# A minibinder against an FHA domain-containing protein

The target is an FHA domain-containing protein from Actinomycetota, possibly one domain of a longer chain.

Target sequence: MDEVPGCPHCGGEDFRRSSMFGELSMAEATGDRDPEPEWLDEAREALVTSGDYLAYEDDARVRVVALQGGWTRVGRSLSAHIRFDDPTVSRRHALIHCQDGGARILDDRSLNGVFVNGSRVDMRELEDGDQVHIGRFCLHYLSLREDSERPAPERLGAGAI

Starting binder, 63 residues: PPKYYIYLELKEDGTLNVTFKSKKGREFVIEYPNGKKIKIPEPIEADSFEEYKKKLKEILEQQ

The predicted pose of the binder on its target:
Amino acid sequence: MDEVPGCPHCGGEDFRRSSMFGELSMAEATGDRDPEPEWLDEAREALVTSGDYLAYEDDARVRVVALQGGWTRVGRSLSAHIRFDDPTVSRRHALIHCQDGGARILDDRSLNGVFVNGSRVDMRELEDGDQVHIGRFCLHYLSLREDSERPAPERLGAGAI
Amino acid sequence: PPKYYIYLELKEDGTLNVTFKSKKGREFVIEYPNGKKIKIPEPIEADSFEEYKKKLKEILEQQ
């Protein structure tokens, strides 16, 4: 299973091999993904509520944005929820939709494209640990889930047990 | 005194910013959307990172 770049659970390790997957697909060849930054573990450790998150480095700080249900706009526009004031980012670059405990990203007609694990995508269901490139920025998708969250919303949390 | 100070800021657009330094000294800013139901307490003080996480979780879940 050492050859399947899009299967994160097939044998589990990394898909570090030299197979030639299109160059816009950075997830395919050995090292196509950026090495995970050491601060990513710190980011995961700091999260306290279930949800979908994007983590990235911003001017020597780590910024983590919790994604709300519905749509999140990413781009250079002042109306974006996640804003990058950088010429490599289109005014309307990407959209992220969170629903049903998951997140998907869509290319919003960007000039430079949206890349997930090195693959250019029009739309992609995100999986924990995915690396999303928007312009020169690399955002890390993190998913935090807890088993106890599913039925509690219909009542007081105390009533669930 | 507590080992961890966590600063909370509720921005005008309803975003809650949580700012702290990690165990390794790296500065983090975590943004939570739509915090208009969240009461903003004084900075979180805790003797351990796990205690801080519990207190923050309680604040975030009071919606």

The site comprises a target helix bearing Glu42 to Ala46, the following loop, and a strand from Arg61 to Ala66. The binder's third strand pairs with that strand, while its helix lies against the target's helix and loop.

All structures and effects here come from prediction, and none from binding measurements. Each step makes swaps in the best design so far, called the baseline.

## The paired strand and its neighbors

R26Y+V29T leaves predicted affinity about the same. Binder Tyr26 still rests on target Trp39 and Val62 but gives up the salt bridge to Glu42, which now hydrogen-bonds to the binder's backbone at Lys23 and Lys24. These changes may offset each other.

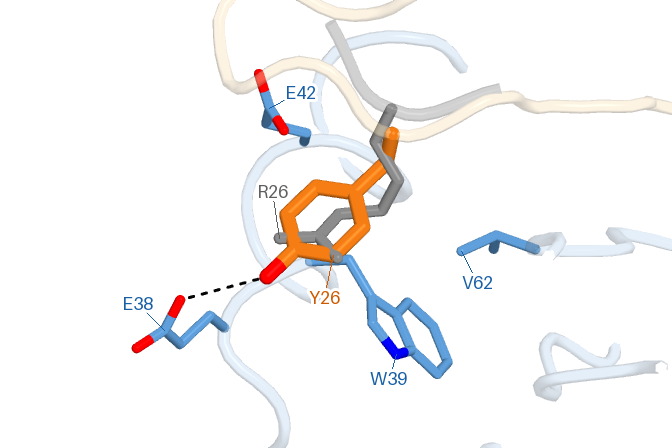
R26Y near target Glu38, Trp39, Glu42 and Val62, with the old side chain gray, the new one orange and target residues blue. Each close-up shows one of several predicted models, with close polar atoms joined by dashes; the description keeps to bonds found in a majority of the models.

K23R+F28I is also expected to make little difference. Binder Phe28 touches target Glu42, Ala43 and Val62, whereas the smaller Ile28 reaches only Val62. Binder Arg23 adds a backbone hydrogen bond to that glutamate, perhaps compensating.

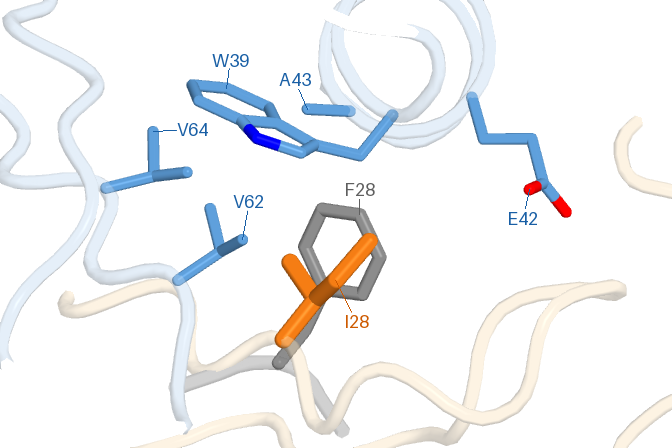
F28I beside target Glu42, Ala43 and Val62.

With S22D+E27R+V29A, predicted affinity decreases. Strand pairing survives, but binder Ser22's hydrogen bond to target Glu42 gives way to an aspartate close to that acid. Repulsion between the two negative charges is a plausible cause.

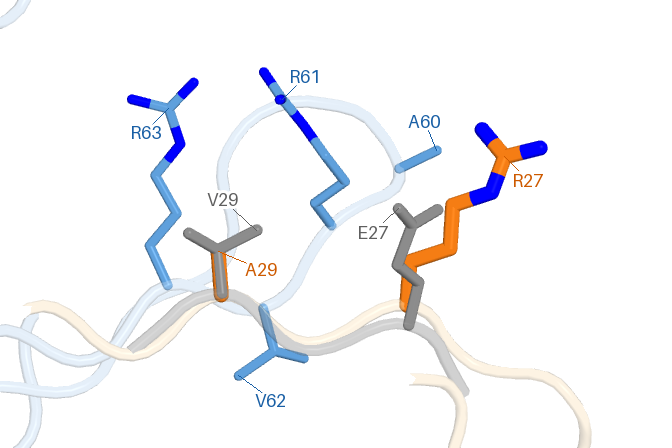
V29A and E27R along target Arg61, Val62 and Arg63.

F20K+E27L is expected to reduce affinity sharply, and the complex cannot be placed reliably. In the baseline, binder Phe20 covers target Ala46 and binder Glu27 lies against target Arg61. Lysine may suit the nonpolar alanine poorly, though either swap could be responsible.

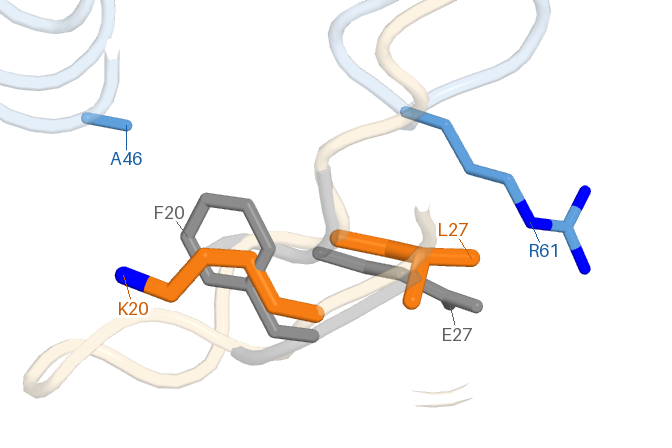
E27L and F20K near target Arg61 and Ala46, overlaid on the baseline pose.

Predicted affinity falls with F28Y+I30Y+Y32W. Binder Tyr28 and Tyr30 add hydrogen bonds to target Glu42 and the Ala43 backbone, while Trp32 keeps the contact with target Ala66. However, binder Ser22 loses its hydrogen bond, and burying two hydroxyls may cost more than it returns.

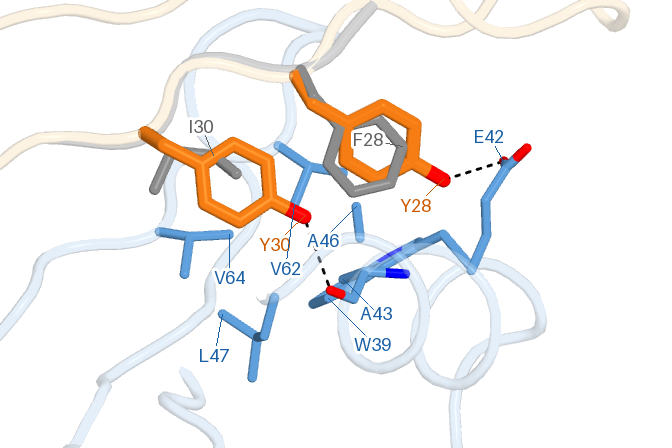
F28Y and I30Y among target Glu42, Ala43, Ala46, Leu47 and Val64.

R26L+F28S+Y32K brings a large decrease in predicted affinity, with no dependable pose. The swaps remove the binder's salt bridge to target Glu42 and the rings covering target Val62 and Ala66, probably stripping away too much packing.

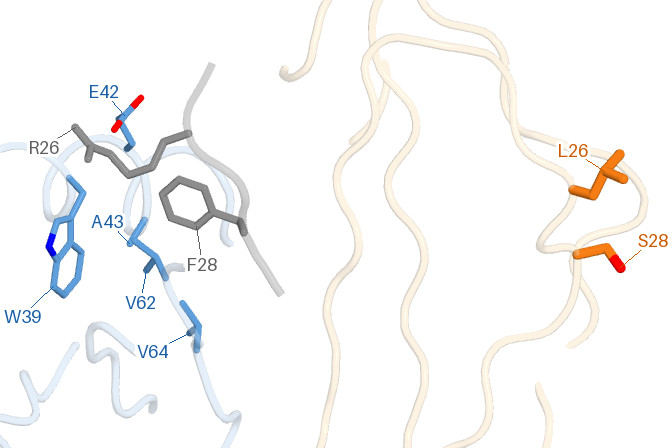
F28S and R26L near target Trp39, Glu42 and Val62, overlaid on the baseline pose.

K23M+I30V has little effect on predicted affinity. Binder residue 23 only grazes target Glu42 either way. Binder Val30 keeps target Val64 but no longer reaches Ala46, a loss that seems tolerable.

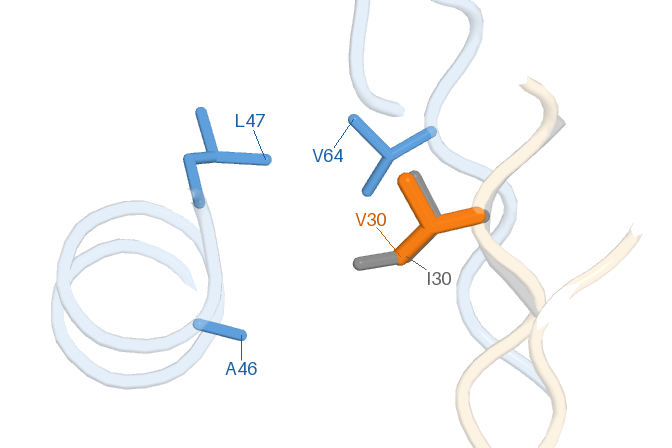
I30V facing target Ala46, Leu47 and Val64.

## Around the target's helix and loop

F49L+Y52M is expected to enhance affinity, and becomes the baseline. In the binder's helix, Leu49 keeps target Glu45 but loses Ala46, and Met52 makes no lasting contact where tyrosine made hardly any. The contacts do not explain the gain.

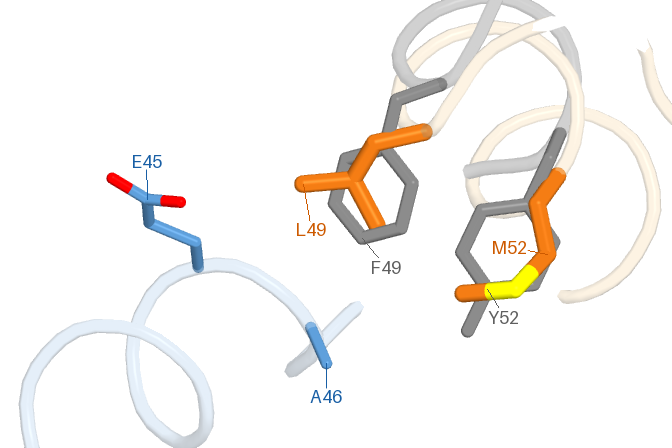
F49L and Y52M near target Glu45 and Ala46.

Predicted affinity drops steeply with F28V+V29Q+K57M. Binder Val28 touches target Ala46 and Val62 but leaves Glu42 and Ala43. Binder Met57 trades a salt bridge with target Glu146 for packing on Val48 and Thr49. Although binder Gln29 adds contacts with target Arg61 and Arg63, the losses may outweigh them.

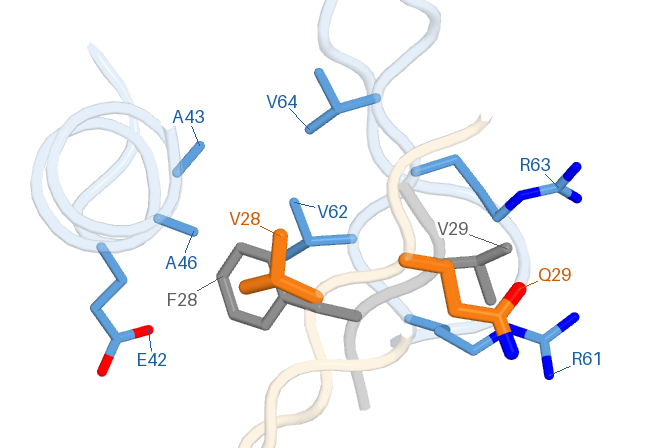
F28V and V29Q between target Ala46 and the strand from Arg61 to Val64.

For F20W+F28T+L56E, predicted affinity decreases greatly and the binding mode is uncertain. The binder gets a bulkier ring where it covered target Ala46, a small polar residue where it covered Val62, and a charge where it covered Val48. Any of these could disrupt nonpolar packing.

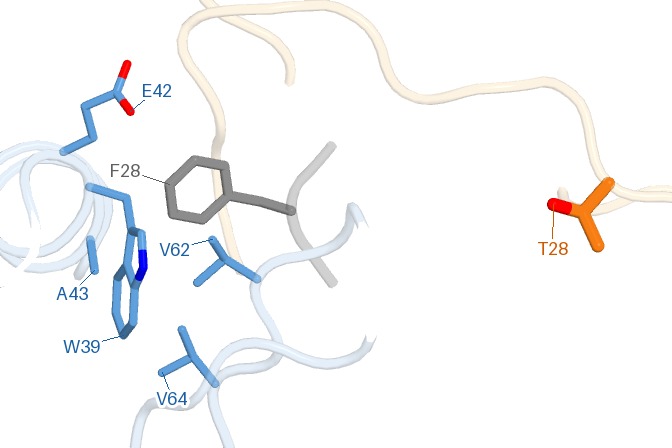
F28T near target Glu42, Ala43 and Val62, overlaid on the baseline pose.

I6L+I30F+K53R increases predicted affinity and is carried forward. Binder Ile30 touches only target Val64 in the baseline, while Phe30 also spans Ala46 and Leu47. Binder Arg53 hydrogen-bonds to the backbone of both target Glu45 and Leu47, where lysine bonds only to the first. Both changes may help; binder residue 6 has no stable contact before or after.

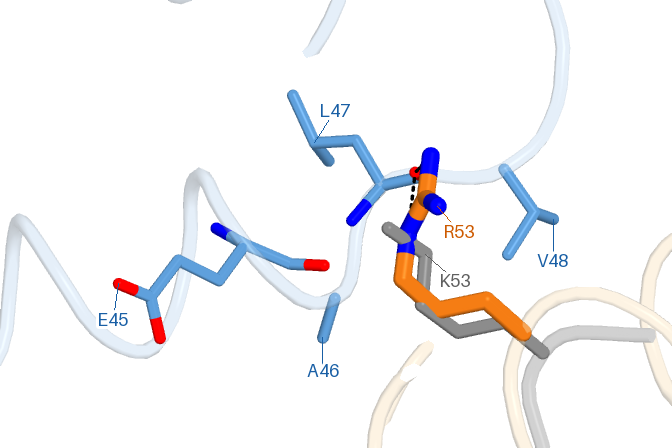
K53R beside target Glu45, Ala46, Leu47 and Val48.

F20H+E27M+F28Q is expected to reduce affinity severely, leaving no trustworthy pose. Two binder phenylalanines that covered target Ala46, Ala43 and Val62 become polar, which probably suits this greasy surface badly.

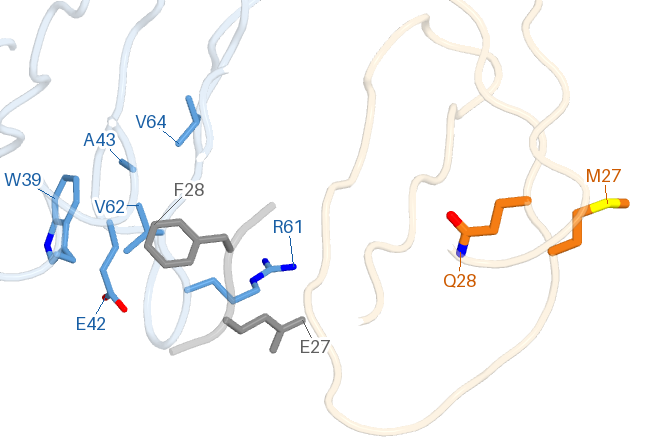
F28Q and E27M near target Glu42, Ala43, Arg61 and Val62, overlaid on the baseline pose.

K23E+L49P+R53K lowers predicted affinity. Binder Lys53 loses the hydrogen bond to target Leu47, Pro49 leaves target Glu45, and Glu23 makes no lasting contact. This fits a role for the arginine, but proline may also disturb the binder's helix.

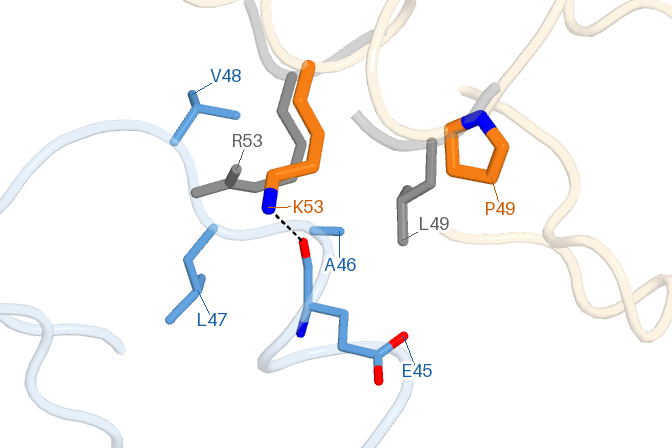
R53K and L49P near target Glu45, Leu47 and Val48.

## Between the target's helix and strand

Predicted affinity decreases with S22T+F28L. Binder Leu28 keeps target Ala43 and Val62 but leaves Glu42. That glutamate also loses its hydrogen bond to binder residue 22 and its salt bridge to binder Arg26, which turns to target Glu38 and Glu57. The rearrangement may account for the decline.

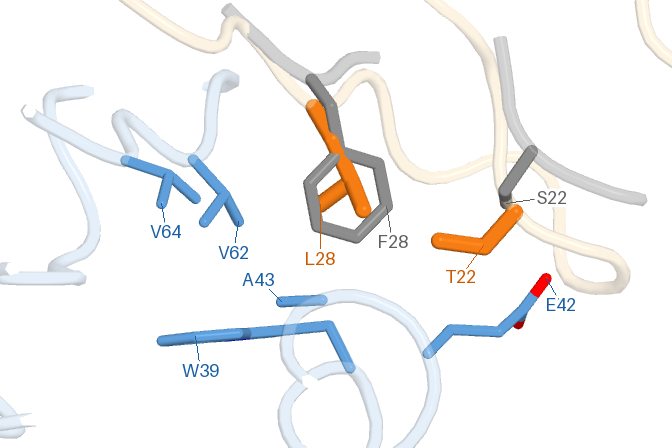
F28L and S22T around target Glu42, Ala43 and Val62.

K23R+F30L+L49M leaves predicted affinity essentially unchanged. Binder Leu30 retains target Ala46 and Val64 without Leu47, Met49 still touches target Glu45, and Arg23 stays peripheral. A ring at binder position 30 therefore seems optional.

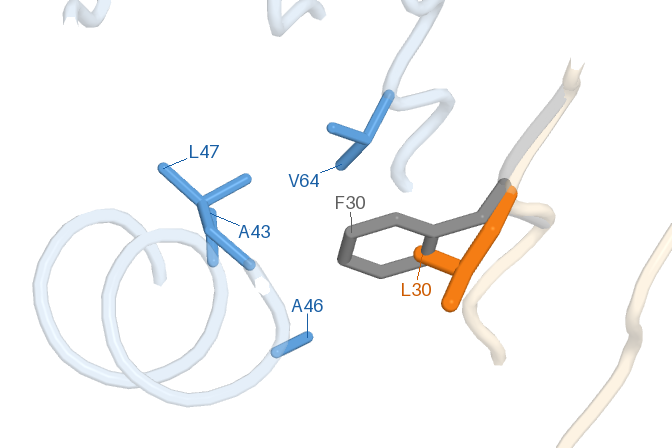
F30L among target Ala43, Ala46, Leu47 and Val64.

F20I+Y32D+K57E is expected to reduce affinity greatly, and no reliable pose emerges. The binder loses its rings over target Ala46 and Ala66, and an acid replaces the lysine paired with target Glu146. Lost packing and repulsion could both contribute.

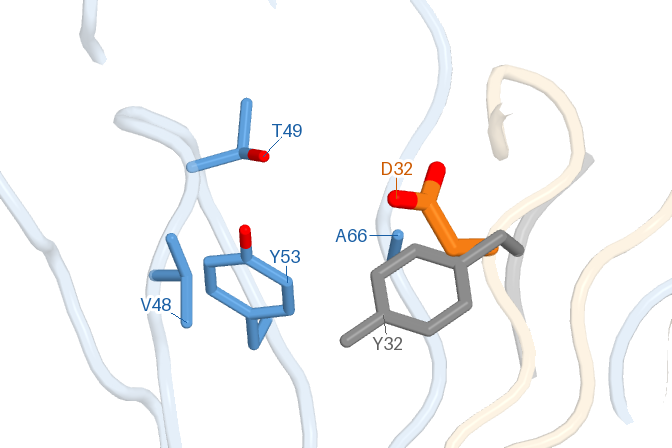
Y32D near target Val48, Thr49, Tyr53 and Ala66, overlaid on the baseline pose.

With R26Y+F28I+V29T, predicted affinity increases, giving a new baseline. Binder Tyr26 exchanges the salt bridge to target Glu42 for a hydrogen bond and packing with Glu38. Binder Ile28 keeps target Glu42 and Val62, Thr29 preserves strand pairing, and the backbone of Lys23 and Lys24 bonds to that same Glu42. These swaps appeared in earlier neutral steps, so their benefit may depend on their combination or on the intervening changes.

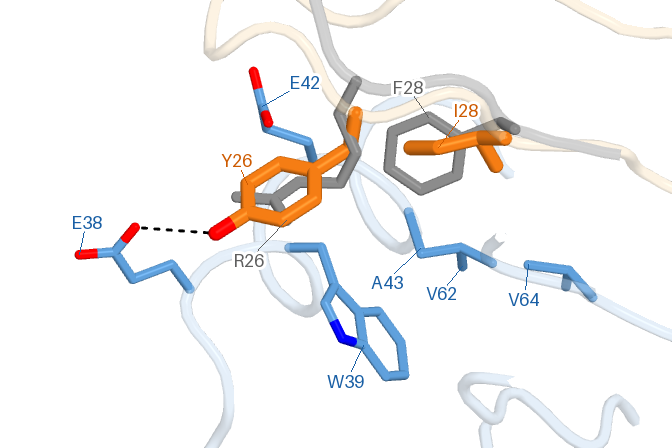
F28I and R26Y beside target Glu38, Trp39, Glu42 and Val62.

E27P+F30I+E31I is expected to reduce affinity. The backbone pairing holds, even at binder Pro27, but Ile31 cannot form the salt bridge to target Arg63, and Ile30 loses target Ala43. Binder Ser22 and Lys24 also lose hydrogen bonds to target Glu42, so the cost may be shared.

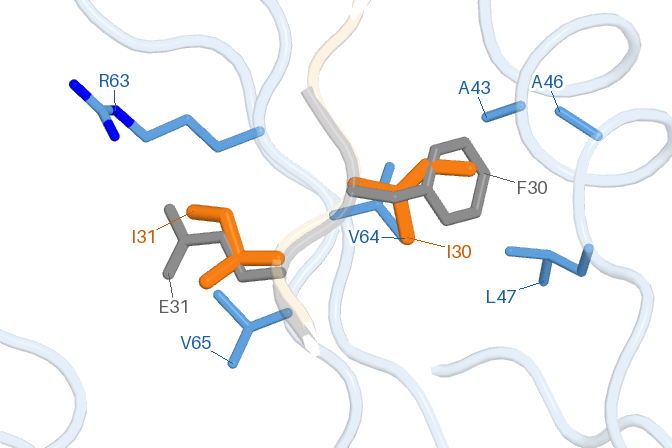
E31I and F30I near target Ala43, Ala46, Arg63 and Val64.

## The whole interface

The best design carries I6L+R26Y+F28I+V29T+I30F+F49L+Y52M+K53R. Its predicted affinity is far higher than at the start, and its interface is modelled with confidence.

Final sequence: PPKYYLYLELKEDGTLNVTFKSKKGYEITFEYPNGKKIKIPEPIEADSLEEMRKKLKEILEQQ

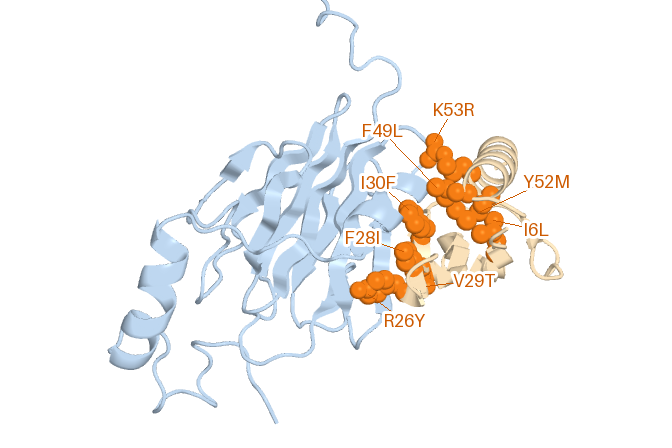
The final complex, with the target pale blue, the binder pale orange and side chains that differ from the start as orange spheres.

The predictions favor a binder strand whose residues 27, 29 and 31 pair with the backbone of target Val62, Val64 and Ala66, with Glu31 meeting target Arg63. Between the target's helix and strand, they favor sizeable nonpolar side chains on the binder: Phe20, Ile or Phe at 28, and Phe or Leu at 30. Binder Tyr32 covers target Ala66, and Tyr26 lies over target Glu38 and Trp39.

Target Glu42 is best served by hydrogen bonds from binder Ser22 and the adjacent loop backbone. In the binder's helix, the favored choices are Leu or Met at 49 alongside Met52, Arg53 to reach the target backbone, and Leu56 on target Val48.

The predictions argue against replacing binder Phe20, small or polar residues at 28, an acid at 22, and charges at 32 or 56. Since these swaps always came with others, each individual preference remains an inference.